User: The target is a BIG2 domain-containing protein: MLDSILRRKERIIKTLPAVQNPEARRILAGDMNVSGVFDKAVPEGTPVASATVTITPATAAVGETAAATVAILPSGATNKAGSWVSANPNRASINPTTGEITAKAAGNVRIVWVASDGSGVQADAGFTVTAAE

The starting minibinder is: SQKEKLDLLQYIQIVRIMIEEYPDDDLEVYKNSDAIKEFTKKYKDSDEVKKILKKIISNPKISEISRKAAKVILKLLNQ

Folding the sequences together gives this model.
């Protein structure tokens, strides 16, 4: 019974966009503080504060490609580097540097950008793979 | 001040994203992620990264999801 309640809560958190999932980000930030592993080595400068992901096209058939791009705020952030990740690489893969997406199997998948500057900022967008024609 | 710690922070965050989609025991899906492949290749021989992961795994004050992510990472590095 308790396990199913916990899995329901995890499922609810997963269905929210990453920008609109503040509890997942807060939990990560708290873990980083408690661990003592991640000293503040963030460079003097302007950290990434937010990001927005766009995928073009947002829907593609198996075998087709798409491109993920990120808009970062503030525009003066010192280190805008990040990594692209697919939440389901069997459904759609993504080049972690370039954001090039390859559609592999029909269904919906989250495409996520994760900042490299230690800010903990991430952003995502949905991508839909349709069956091959 | 080591880049290893920042990279590990990012990698834990990445694996947490994928854990939401997959059961604990399905390591094959993580191996198909190019982001995870790059981190694994870079750090497979790093005793320091493995020590940090073990500290995270054994710390009950760290959330279950982050400890689970650290377990996945350690399994991937030890292949």

Where do they meet?

Reply: The binder's first helix lies across the target's strands at V85, V112 and V114, reaching loop residues F38 and G118. Other binder segments meet target P89, P96 and the helix carrying D31. All structures and effects described here come from computational prediction, not measurement.

User: Binder L6 only grazes target G118, and I12 grazes target F38. What does L6G+I12G do?

Reply: It scores below the start, which remains the current lead. Both glycines make only marginal contact, and binder I14 loses target V114. Two flexible glycines probably weaken the main interface helix.

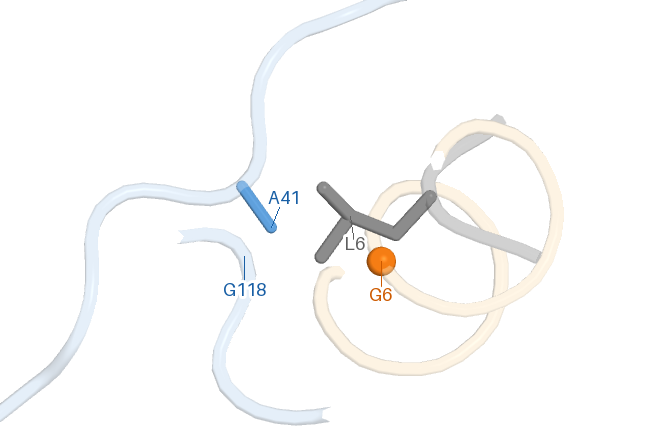
L6G, with the old residue gray, the new one orange, and target A41 and G118 blue. Each close-up shows one of several predicted models, with close polar atoms joined by dashes; the text goes by what most predictions agree on, which may be fewer bonds.

User: Binder I17 rests against target A87 and V112, while S63 hydrogen-bonds to target D31. How does I17V+S63P fare?

Reply: This is a predicted gain and becomes the current lead. V17 keeps both partners and adds target V85, while P63 touches target D31 without the hydrogen bonds. Valine may fit the strands better, or proline may stiffen its loop.

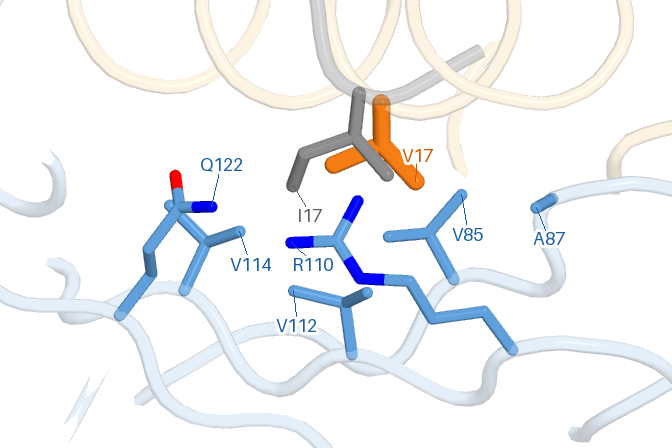
I17V beside target V85, A87 and V112.

User: What about L6K+M18I? Binder L6 skims the target loop around D117, and M18 contacts target A87 and P89.

Reply: The variant scores above the current lead and replaces it. K6 settles against target D117 and G118, and I18 keeps methionine's partners. Lysine plausibly suits the acidic surroundings, though either substitution could be responsible.

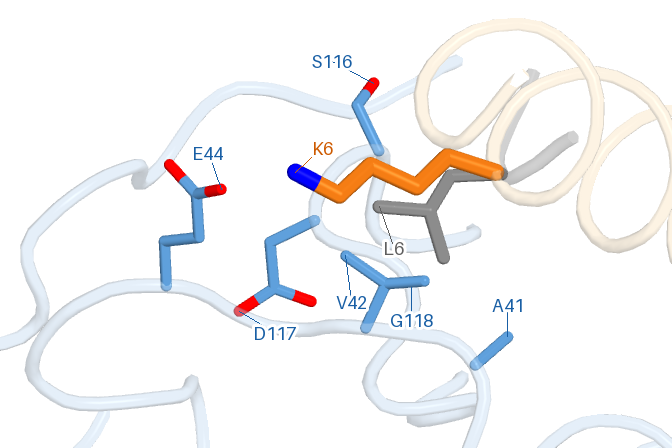
L6K near target E44, D117 and G118.

User: Binder E38 touches target P96, and binder E64 has no lasting contact. What happens with E38D+E64F?

Reply: The prediction hardly moves, so neither is kept. The shorter D38 nearly loses target P96, and F64 finds no steady partner, suggesting that both positions are peripheral.

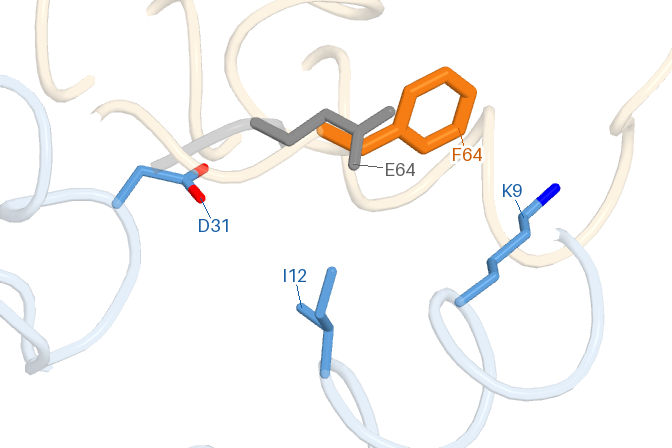
E64F with target K9, I12 and D31.

User: Binder Q13 hydrogen-bonds to the target's Q122 and G120 backbone, and P63 sits against target D31. And Q13T+P63E?

Reply: It is predicted to destabilize the complex. T13 still touches target V114 but loses both bonds, while E63 brings a negative charge near target D31. Shorter reach and repulsion could each contribute.

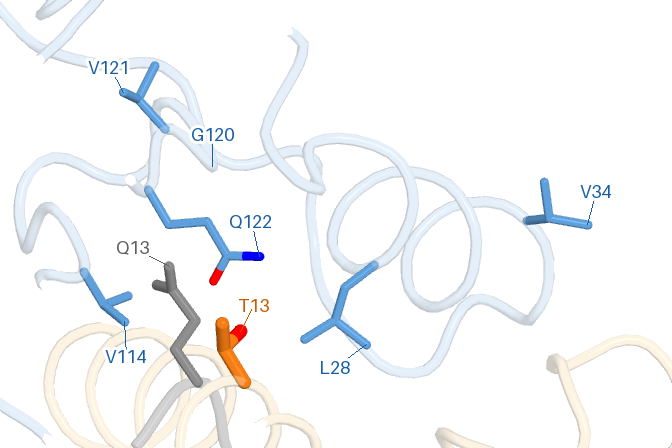
Q13T with target V114, G120 and Q122.

User: How about I14Y+Y22E? Binder I14 covers target V85 and V114, and Y22 hydrogen-bonds to target N88.

Reply: That gives a predicted loss. Y14 gains a hydrogen bond to target S83, but binder Q10 loses its bonds to that serine and the target V114 backbone. E22 hardly reaches target N88. Crowding by the new tyrosine, or removal of the old one, may be the cost.

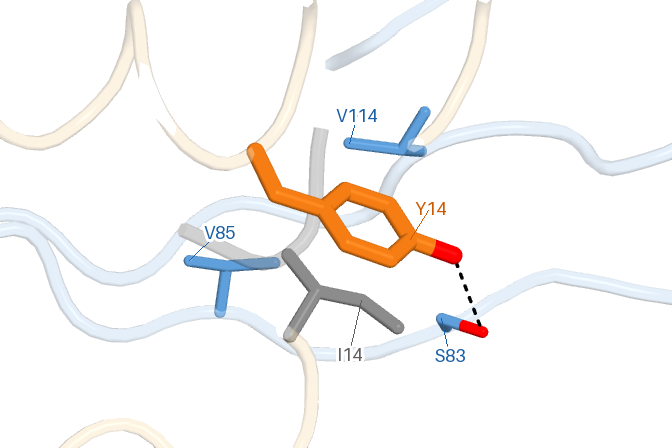
I14Y beside target S83, V85 and V114.

User: Binder E21 contacts target A87, and D34 contacts target P96. What comes of E21I+D34S?

Reply: The pair scores below the current lead. Both new residues keep the same partners, so the contacts don't explain the drop.

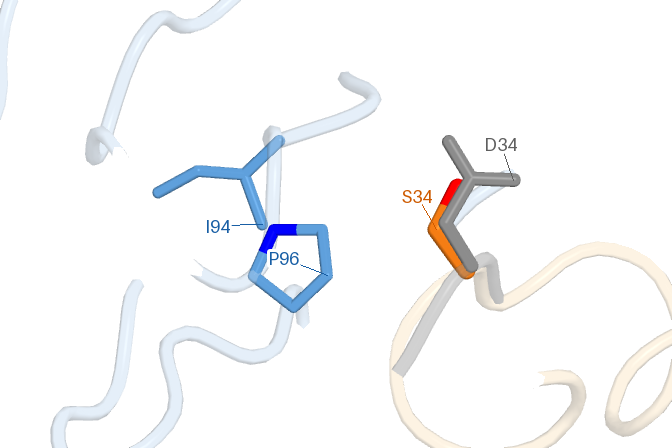
D34S near target I94 and P96.

User: Binder K6 lies along target D117 and G118, and L9 against target F38 and G118. What does K6Y+L9W do?

Reply: The result is a predicted loss. Y6 shifts to bond with the target backbone at K40 and V42, and W9 adds target M32 and G120. However, binder Q13 loses its hydrogen bond to target G120, so the bulky rings may displace more useful interactions than they add.

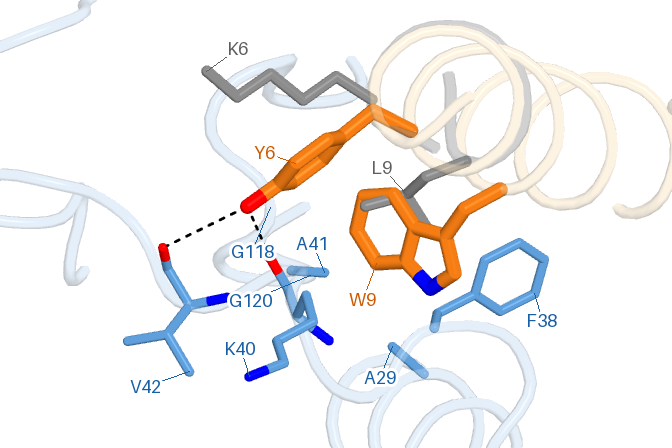
K6Y+L9W among target F38, K40, V42 and G120.

User: And V17I+V29S? Binder V17 meets target V85, A87 and V112, while V29 meets target P89.

Reply: This variant falls below the current lead. I17 has the same partners, but S29 only brushes target P89, and binder N32 no longer rests on it. Lost nonpolar cover on that proline may matter, as may extra bulk at binder position 17.

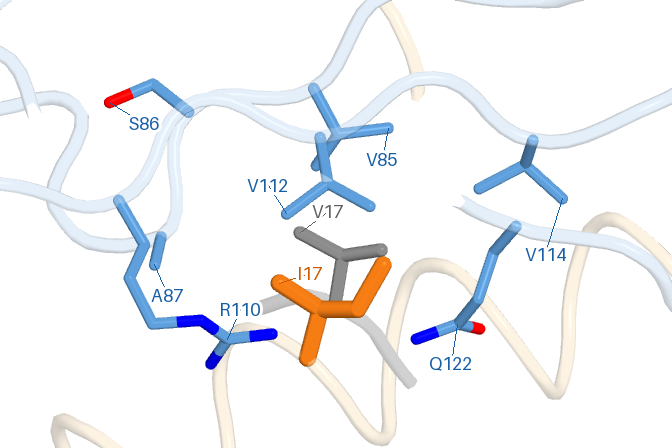
V17I with target V85, A87 and V112.

User: In the current lead, neither E4 nor K5 touches the target steadily. How does E4M+K5F compare?

Reply: It is predicted to stabilize the complex and becomes the current lead. F5 lies against target K40 and A41, while M4 has no steady partner. Binder K6 also gains target A41, and S66 gains target M32. The ring probably extends the interface, although its effect isn't isolated.

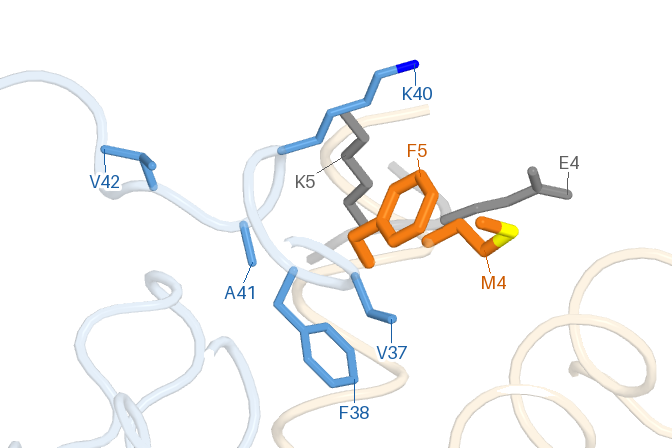
E4M+K5F with target F38, K40 and A41.

User: Binder K6 now touches target A41 and D117, and E21 touches target A87. What about K6R+E21D?

Reply: It scores about level, so the current lead stays. R6 forms a salt bridge with target E44, and D21 with target R110, while binder Y22 loses its bond to target N88. Surface salt bridges compete with water, which may limit their value.

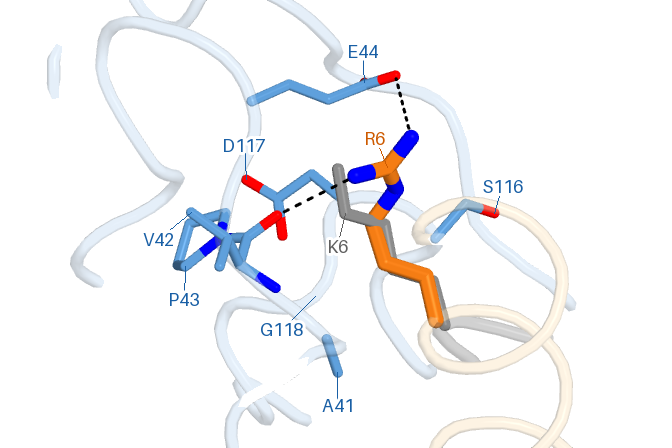
K6R near target V42, E44 and D117.

User: Binder D34 rests on target P96, and S66 on target M32. What follows from D34F+S66F?

Reply: A predicted loss follows. F34 keeps target P96, but F66 leaves target M32 and only skims target L28. The ring may be too large there. Both variants that remove binder D34 score lower, so its charge might also matter.

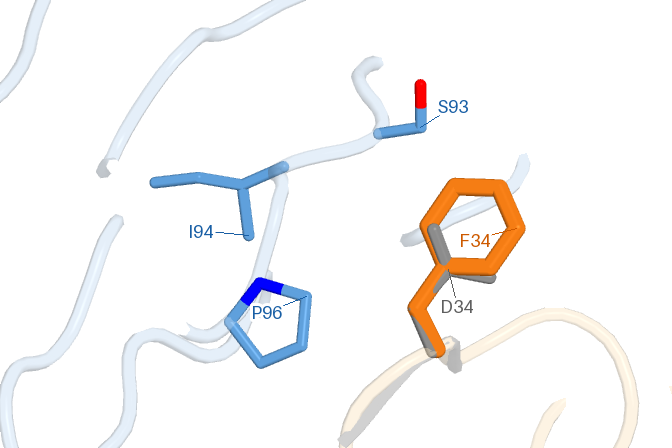
D34F beside target S93, I94 and P96.

User: How does V17A+F39I fare? Binder V17 spans target V85, A87 and V112, and F39 grazes target S83.

Reply: There is no clear predicted change, and the variant is set aside. A17 retains only target V112, and I39 has no steady contact. A smaller residue at binder position 17 seems tolerable.

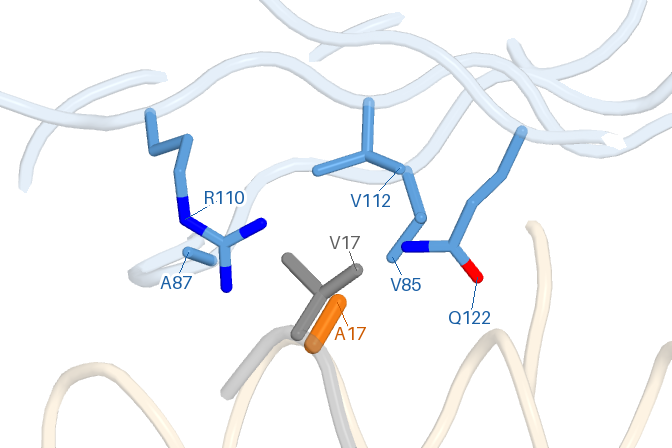
V17A with target V85, A87 and V112.

User: Starting from those same contacts, what does V17M+F39I do?

Reply: It scores far below the current lead. M17 touches target V85 and V112 but not A87, and binder L8 and I12 both lose target F38. Since the alanine variant also carries F39I, the difference points to methionine, whose long side chain may lever the helix out of place.

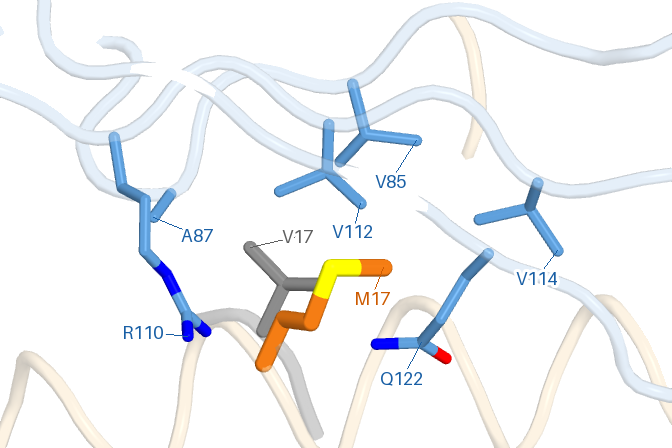
V17M with target V85, A87 and V112.

User: Binder I12 contacts target M32 and F38, and V29 contacts target P89. And I12L+V29I?

Reply: The prediction is essentially unchanged, and neither is carried forward. Those contacts persist, and I29 adds target N88. Both sites appear to accept similar aliphatic side chains.

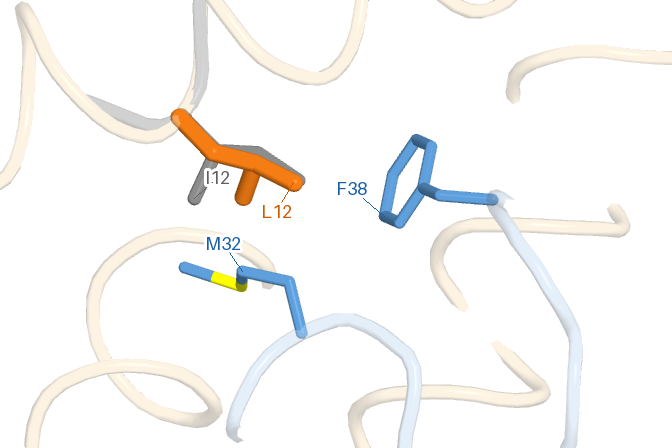
I12L beside target M32 and F38.

User: What about I18L+P63K? Binder I18 sits on target A87 and P89, and P63 on target D31.

Reply: It roughly ties with the current lead, which stays. Both replacements keep the same partners, so proline doesn't seem essential at binder position 63.

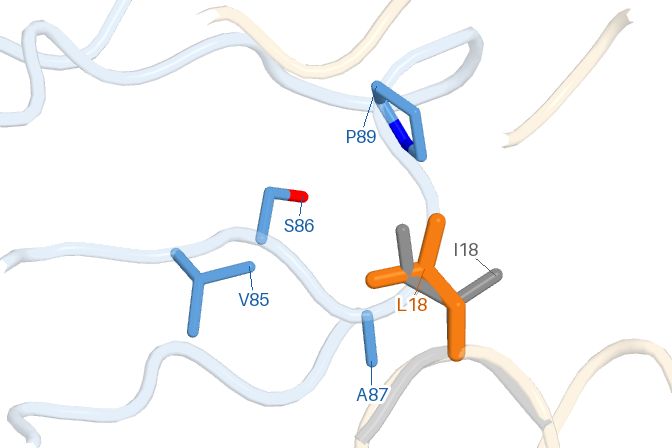
I18L near target A87 and P89.

User: Binder E38 touches target P96, and S66 touches target M32. How does E38D+S66N do?

Reply: The predicted effect is neutral, so it isn't adopted. D38 draws back from target P96, and N66 trades target M32 for a hydrogen bond to target D31, perhaps an even exchange.

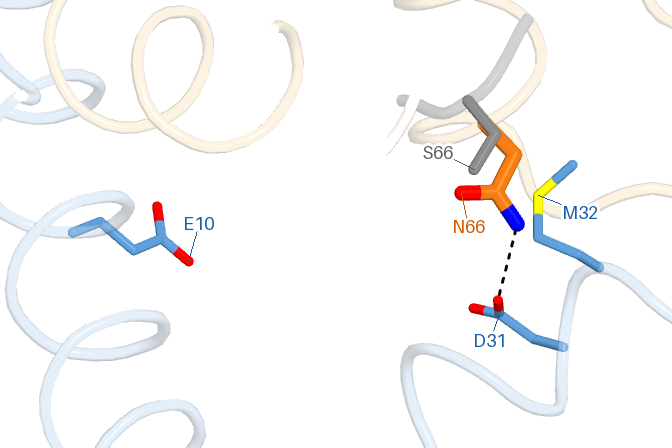
S66N with target D31 and M32.

User: Binder N32 touches target P89 and hydrogen-bonds to target N90, while K61 meets target V34. What does N32S+K61R change?

Reply: It scores about the same, leaving the current lead in place. R61 keeps target V34, and S32 keeps target P89 but loses the hydrogen bond, which may therefore contribute little.

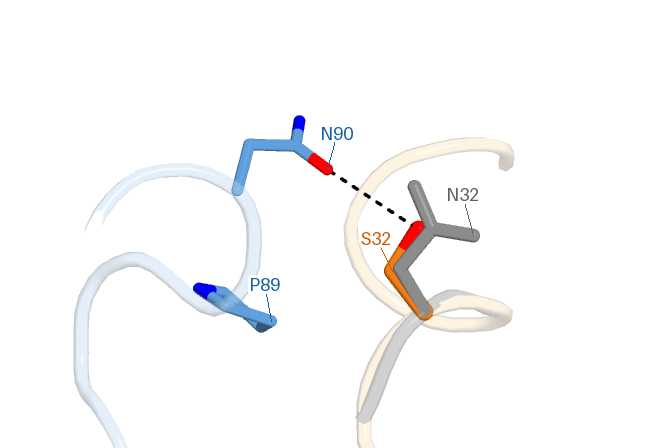
N32S beside target P89 and N90.

User: Which design comes out best overall?

Reply: The one carrying E4M+K5F+L6K+I17V+M18I+S63P, which scores far above the start and has a confidently predicted interface: SQKMFKDLLQYIQIVRVIIEEYPDDDLEVYKNSDAIKEFTKKYKDSDEVKKILKKIISNPKIPEISRKAAKVILKLLNQ

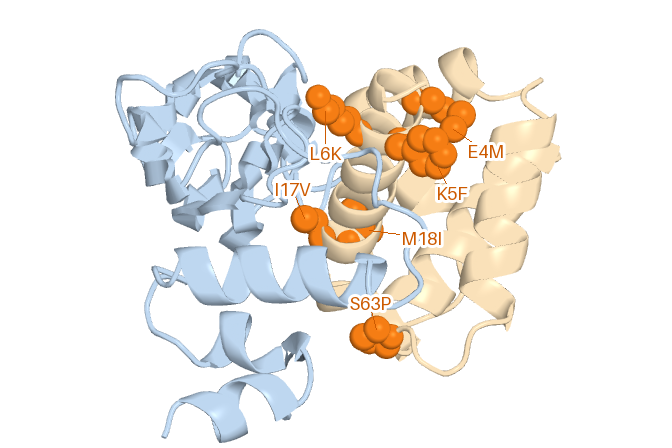
The final complex, with the target pale blue, the binder pale orange, and side chains that differ from the start as orange spheres.

User: What does this target want from a binder?

Reply: The predictions favor a first helix that combines a nonpolar face with well-placed hydrogen bonds, though paired substitutions leave most individual roles inferred. Binder L8, L9 and I12 gather around target F38, while I14, V17 and I18 cover the target patch of V85, A87, P89, V112 and V114. Binder position 17 suits a compact residue such as valine or alanine. Glutamines at binder positions 10 and 13 bond to target S83, S116, Q122 and nearby backbone.

At the binder's edges, the predictions favor phenylalanine at 5, lysine or arginine at 6, tyrosine at 22, an aliphatic residue at 29, proline or lysine at 63, and a small polar residue at 66. Acids at 21 and 34 may be worth keeping.

They argue most strongly against methionine at binder position 17. More tentatively, they disfavor glycines in the first helix, a negative charge beside target D31, and large rings at binder positions 6, 9, 14 or 66.